The target was a bacterial PIN domain-containing protein.

Target sequence: MRLLIDTHALIWAVEAPERLGETAAEAIRTPSNMLLLGAGSIWELAIKTSLKKLSLSIPYRSWIEQAMEALGATLLPITVDHADVQAGLPWHHRDPFDRLLAAQAKVEHLPLISADLVFDLYGVTRIG

Starting minibinder sequence: SNPAMDKEVEEYEKFLKEIKKEAKKLEKQVAKFPKSFKIKLLLVQLFNLIKQLSRQIEYAKEGDQERSLRRMRKLKKKIKDKAKELKDEMKAAQ

The two are predicted to dock like this:
């Protein structure tokens, strides 16, 4: 099963696995599950580290490359359908990265690994 | 399926059970090194290699035993090496 991962869950999976819920950790380790990282999450990491609003143990480019390799995660690019669905989402909150993840999860029919309860409001299956 | 290959797959299943137990023990020890990206990354890599071995065991049961067994051999070596590397790194960091 393909699973989408949010930015904080990705960071926790690599930097602080004790902060993942047991269900999220088990989902990541399940052999039949394929972990997907949204292109928007890479963009979010780049922006937040550049603005010093997020600190990673090593520079973000090396961090993301090593994290994706270590987790066996593959990229989910942004499509027109993803952008279109995002534009139509209810305004439960204003975070553009979370809205894009919710849209991608809905379009692609993907469970989302996230501790953020707001994704329940978008009708996304959340693992957290 | 080939009986000799079936027996070899069973040996990898036994190895998988043993290394899963060891990885869980190592995970508890890694929690003692919260500031080491290297130690944490090694643990993530170990779990991903274990995940890959599990997948290859499943593929061998589905019918492509020869290719899957070649991959299992490589994965077993990588898993042993990664587990040793993780243990050595934690020992050096104590």
């Amino acid at each position: 099963m393909r699973l989408l991962i949010d930015t904080h869950a990705l960071i926790w999976a690599v930097e602080a696995p004790e902060r993942l819920g047991e269900t999220a950790a088990e989902a990541i380790r399940t052999p039949s599950n394929m972990l997907l990282l949204g292109a928007g999450s890479i963009w979010e990491l780049a922006i937040k580290t550049s603005l010093k609003k997020l600190s990673l143990s090593i520079p973000y480019r090396s961090w993301i490359e090593q994290a994706m390799e270590a987790l066996g995660a593959t990229l989910l690019p942004i499509t027109v359908d993803h952008a279109d669905v995002q534009a139509g989402l209810p305004w439960h909150h204003r975070d553009p990265f979370d809205r894009l993840l919710a849209a991608q999860a809905k379009v692609e029919h993907l469970p989302l690994i996230s501790a953020d309860l707001v994704f329940d409001l978008y009708g996304v299956t959340r693992i957290g | 399926s080939n009986p000799a290959m079936d027996k070899e797959v069973e040996e990898y299943e036994k190895f998988l059970k043993e290394i899963k137990k060891e990885a869980k023990k190592l995970e508890k020890q890694v929690a003692k090194f919260p500031k080491s990206f290297k130690i944490k990354l090694l643990l993530v890599q170990l779990f991903n290699l274990i995940k890959q071995l599990s997948r290859q065991i499943e593929y061998a049961k589905e019918g492509d035993q020869e290719r899957s067994l070649r991959r299992m051999r490589k994965l077993k070596k990588k898993i042993k090496d990664k587990a040793k590397e993780l243990k050595d790194e934690m020992k050096a960091a104590q």

Every structure and binding outcome described here was predicted by computation, and none was measured.

## Variant 1: F47W

With F47W in its second helix, the design was likely a better binder than the starting sequence. Both phenylalanine and tryptophan lay against target R29, but the broader indole may have offered more surface for stacking with the arginine. Binder E27 also gained a contact with target P17, and binder E58 with target P31. This variant became the running best.

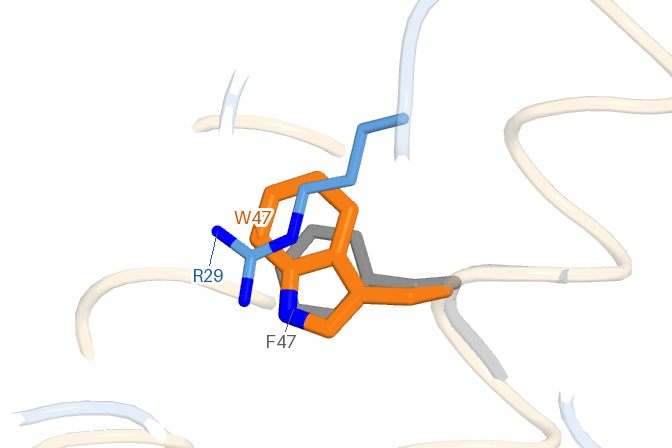
F47W beside target R29, with the old side chain in gray, the new one in orange and target residues in blue. Only one of the repeated predictions is pictured each time, with dashes for its possible hydrogen bonds; the text counts only contacts that most of the models share.

## Variant 2: E27D

The predicted effect of E27D, in the first helix, was neutral for binding. The shorter aspartate kept the salt bridge to target R29 but no longer reached target P17, and several contacts shifted along the binder's second helix. This suggested that the charge mattered more than the extra reach. E27 was retained.

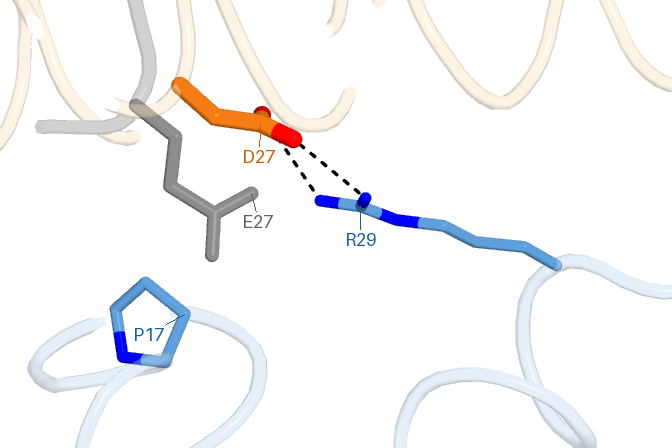
E27D with target P17 and R29.

## Variant 3: W47D

The W47D variant showed poorer predicted binding than the running best. Where tryptophan had covered target R29, aspartate made no lasting contact, and binder E27 lost both its salt bridge to that arginine and its contact with target P17. A complementary charge was apparently no substitute for an aromatic surface, and W47 stayed.

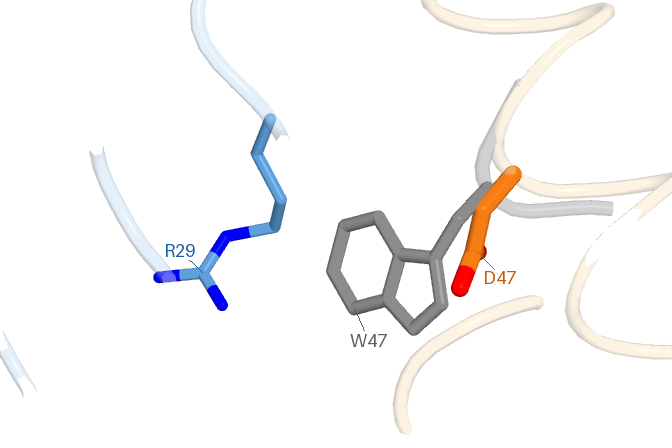
W47D with target R29.

## Variant 4: R55Y

What R55Y did to modelled binding was weaken it. The arginine, in the second helix, had rested against target P31 and donated a hydrogen bond to its backbone. Tyrosine preserved only the packing, and binder E58 also lost touch with the proline. The missing hydrogen bond was a plausible cause, and the mutation was dropped.

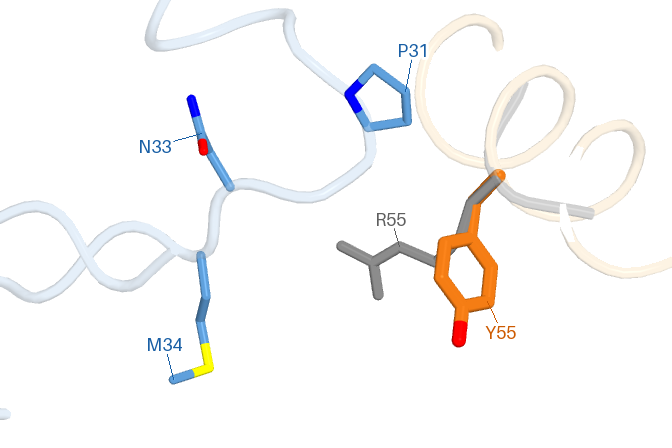
R55Y with target P31, N33 and M34.

## Variant 5: V44A

The V44A variant's engagement with the target likely faded. Valine, in the second helix, had fitted against the helical target residues A70 and L71, whereas alanine only grazed A70. Contacts also shifted elsewhere, but the simplest reading was that the smaller side chain left a hydrophobic patch underfilled. V44 was kept.

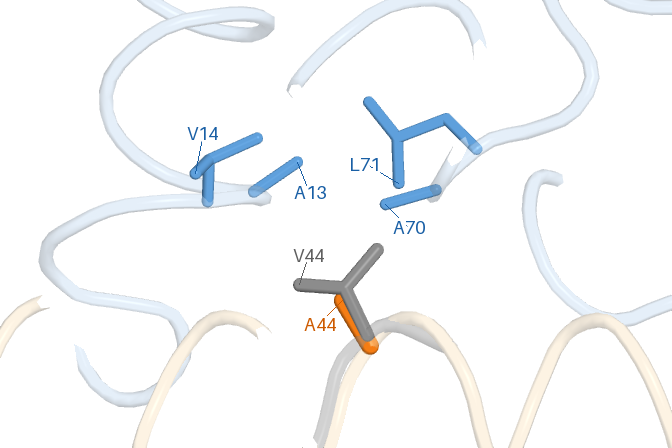
V44A with target A13, V14, A70 and L71.

## Variant 6: V44M and E58M

Carrying V44M and E58M, the design was likely a far poorer binder than the running best. Binder M44 retained the contacts with target A70 and L71 and extended to A13 and V14, while binder M58 met target P31 as the glutamate had. The longer side chain at position 44 may have crowded a site suited to valine, although the effects of the two mutations could not be separated. Neither was carried forward.

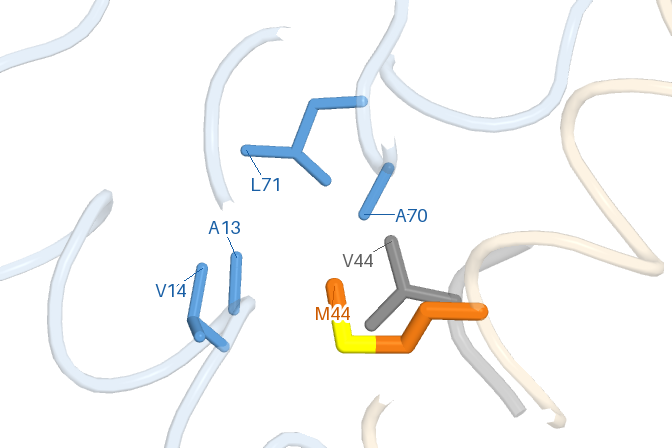
V44M with target A13, V14, A70 and L71.

## Variant 7: L41I

The computed effect of L41I was favorable for binding. From the second helix, leucine and isoleucine both lay against target Q66 and A70, so the contacts did not explain the gain. Moving the branch point closer to the backbone may have improved the fit to the target helix. L41I joined F47W in the running best.

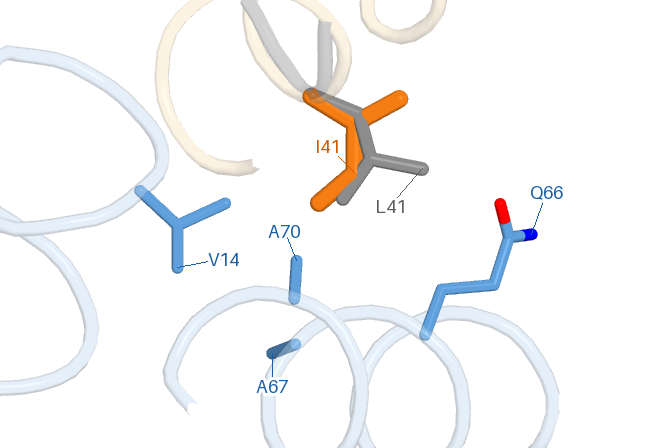
L41I with target V14, Q66, A67 and A70.

## Variant 8: A31T

The A31T variant showed essentially unchanged binding in the prediction. Alanine, in the first helix, had only brushed target E18, and the larger threonine settled against it. The fuller contact seemed to add little at this apparently peripheral site, and A31 remained.

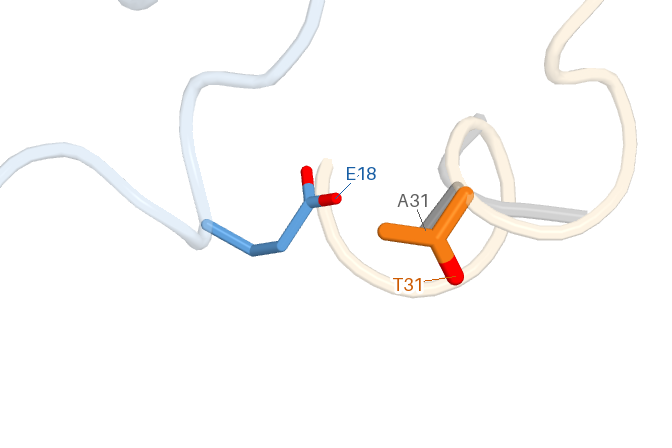
A31T with target E18.

## Variant 9: K40R and K51E

Together, K40R and K51E greatly weakened predicted binding. In the running best, binder K40 formed a salt bridge with target E15. Farther along the second helix, binder K51 lay across target R29, T30 and P31 and hydrogen-bonded to the backbone of target I28 and N33. The variant could not be placed reliably on the target, so its contacts were unknown. Glutamate cannot donate hydrogen bonds to backbone carbonyls as lysine does, which made K51E a reasonable suspect, but it was not tested alone. Both mutations were discarded.

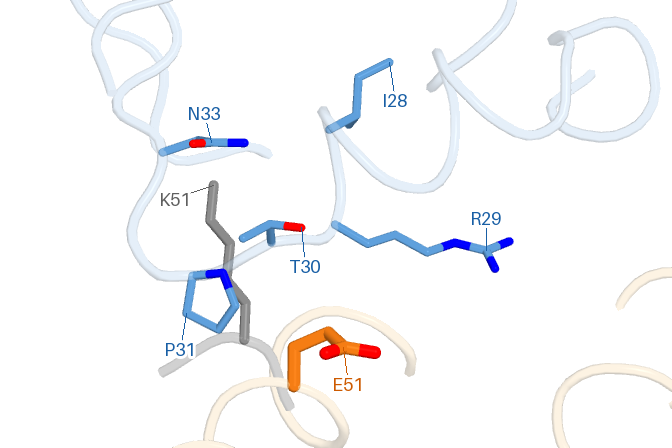
K51E with target I28, R29, T30, P31 and N33.

## Variant 10: S54F

With S54F, engagement with the target likely fell sharply. Serine and phenylalanine both sat against P31 in a target loop, but binder E58 lost its contact with that proline, and binder R55 gained a hydrogen bond to the backbone of target N33. The ring was perhaps too bulky for the space between the second helix and the loop. The running best was unchanged.

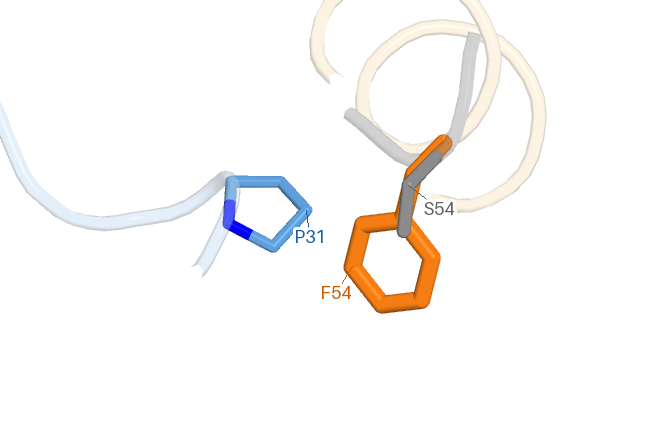
S54F with target P31.

## Variant 11: S54G and E58I

With S54G and E58I, the design was likely a better binder than the running best. The original serine and glutamate had both pressed against target P31, whereas glycine and isoleucine only skimmed it, so no added contact accounted for the gain. Giving the loop more room may have helped, in keeping with the result for S54F, but neither mutation could be credited alone. Both were carried forward alongside F47W and L41I.

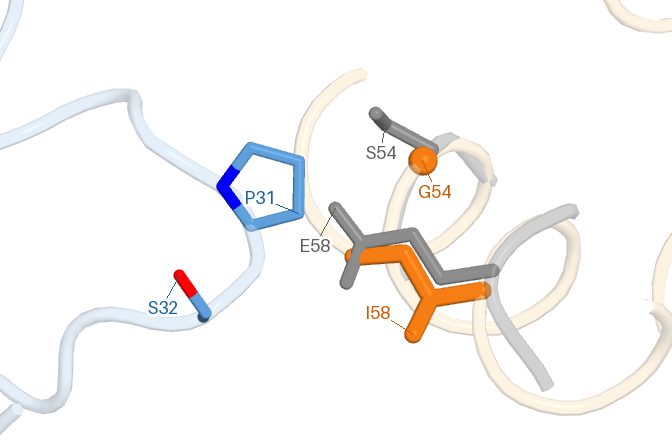
S54G and E58I with target P31 and S32.

## Variant 12: A31R

The modelled effect of A31R was neutral for binding. Arginine made fuller contact with target E18 than alanine had, yet no salt bridge appeared despite the opposite charges. As with threonine, merely reaching this glutamate seemed to bring no advantage, and the mutation was not kept.

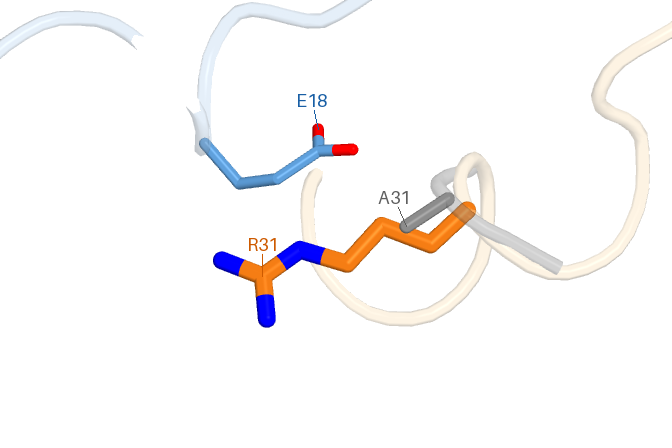
A31R with target E18.

## Variant 13: E27P and I41R

The variant combining E27P and I41R showed poorer predicted binding. Proline gave up the salt bridge to target R29 and the contact with target P17, and, lacking a backbone amide hydrogen, it may also have disturbed the first helix. Binder R41 hydrogen-bonded to target Q66 but lost the isoleucine's packing against target A70, with which binder N48 also lost contact. The new polar interactions, including a hydrogen bond from binder Q45 to target E69, apparently did not offset these losses. Neither mutation was retained.

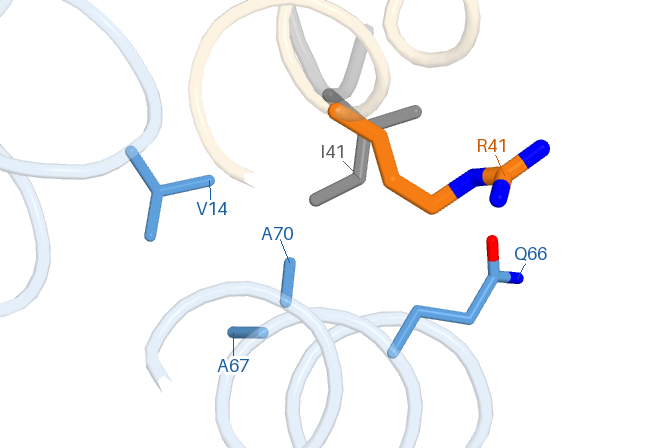
I41R with target V14, Q66, A67 and A70.

## Variant 14: A31N and W47Q

What A31N and W47Q did to computed binding was weaken it. Asparagine, like alanine, scarcely reached target E18. Glutamine made only glancing contact with target R29, which tryptophan had covered, and binder E27 lost its contact with target P17. Since other mutations at position 31 had been neutral and W47D unfavorable, loss of the ring was the likelier cause, though this pair did not isolate it. Both were set aside.

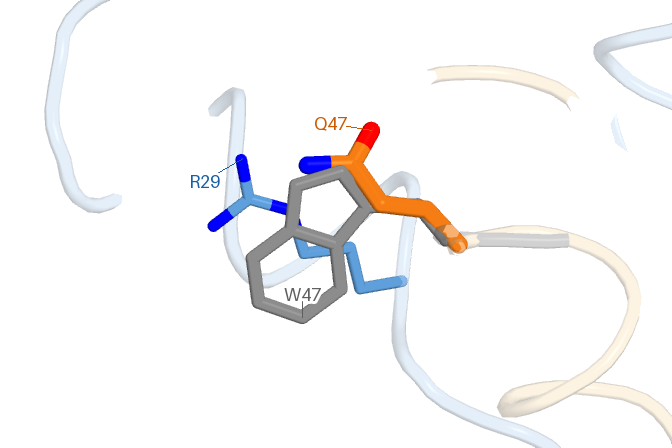
W47Q with target R29.

## Variant 15: E27W and V44L

With E27W and V44L, engagement with the target likely faded a great deal. Binder W27 lay against target P17 and R29 but could not form the salt bridge, and binder K24 now sat near the like charge of that arginine. Binder L44 added target V14 to the valine's contacts, while binder I41 lost target A70. Poorer electrostatics, crowding at position 44, or both may have outweighed new packing by binder V30 and A31. The running best stood.

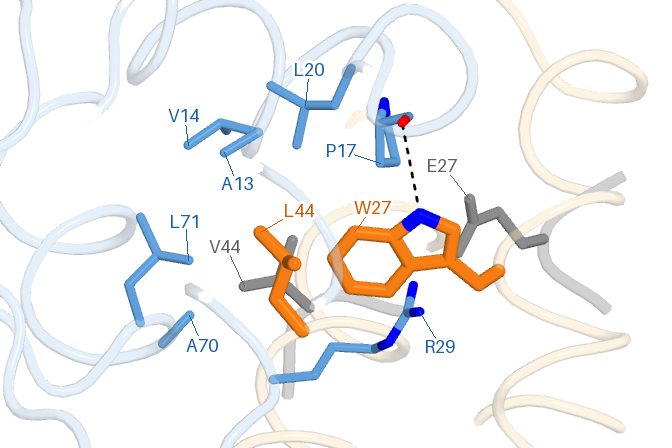
E27W and V44L with target A13, V14, P17, L20, R29, A70 and L71.

## Variant 16: K40F

With K40F, the design was likely a poorer binder than the running best. Phenylalanine still rested against target E15, but the lysine's salt bridge was gone. Leaving a carboxylate beside a nonpolar ring without its charged partner probably explained the decline, and K40 was kept.

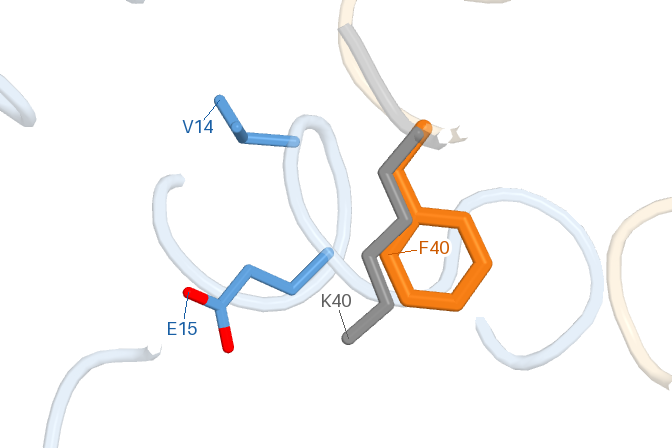
K40F with target V14 and E15.

## Variant 17: K40E and K51R

The predicted effect of K40E with K51R was strongly unfavorable for binding. Binder E40 replaced the salt bridge to target E15 with a contact between like charges. Binder R51 kept the lysine's packing and its hydrogen bond to the backbone of target N33, but bonded to the backbone of target L71 in place of I28. A penalty from the charge reversal would agree with K40F, although the altered hydrogen bonding may also have contributed. Neither mutation was adopted.

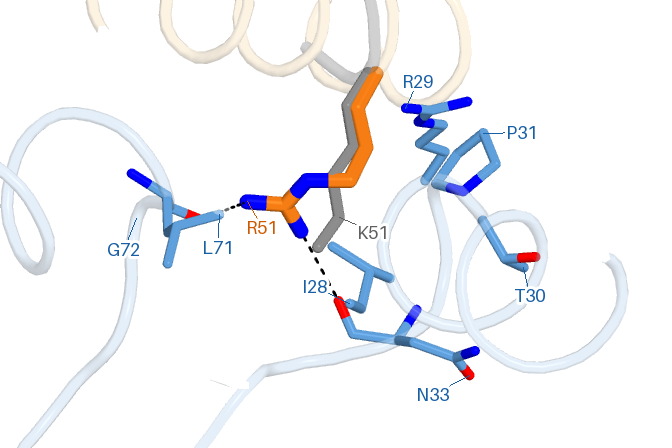
K51R with target I28, R29, T30, P31, N33, L71 and G72.

## The final design and the target's preferences

The best design overall was variant 11, which carried L41I, F47W, S54G and E58I. It was predicted to bind far better than the starting design, and its interface was modelled with confidence.

Final sequence: SNPAMDKEVEEYEKFLKEIKKEAKKLEKQVAKFPKSFKIKILLVQLWNLIKQLGRQIIYAKEGDQERSLRRMRKLKKKIKDKAKELKDEMKAAQ

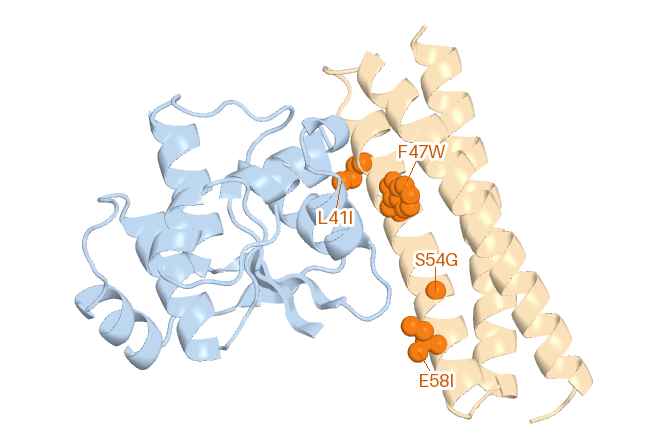
The whole final complex, with the target in pale blue, the binder in pale orange and the side chains that differ from the start as orange spheres.

The predictions favored an interface carried mainly by the binder's second helix. At one end, binder F37 lay against target S57, I58, W63 and Q66, while binder I41, V44, Q45 and N48 gathered around target A70, with N48 hydrogen-bonding to its backbone. Binder F37, Q45 and N48 were never varied, so their preferences remained unknown. Branched hydrophobic residues of closely matched size fared best here, namely isoleucine at position 41 and valine at 44. Alanine at 44 appeared too small, and leucine and methionine occurred only in much poorer double mutants.

Around this patch, the predictions favored specific partners for the target's polar groups. Target R29 was best served by tryptophan at binder position 47 and an acidic residue at 27, and target E15 by lysine at 40. The backbone in and beside the target's P31 loop suited long hydrogen-bond donors, lysine at binder position 51 and arginine at 55. Nearby, glycine at 54 was favored in combination with isoleucine at 58, while position 31 in the first helix appeared tolerant.

The predictions argued against breaking either salt bridge, removing the aromatic ring at 47, giving up hydrogen bonds to the target backbone, or placing a bulky residue at 54. Added contact alone was a poor guide to predicted binding, which seemed to depend more on matching each side chain's size and charge to its site.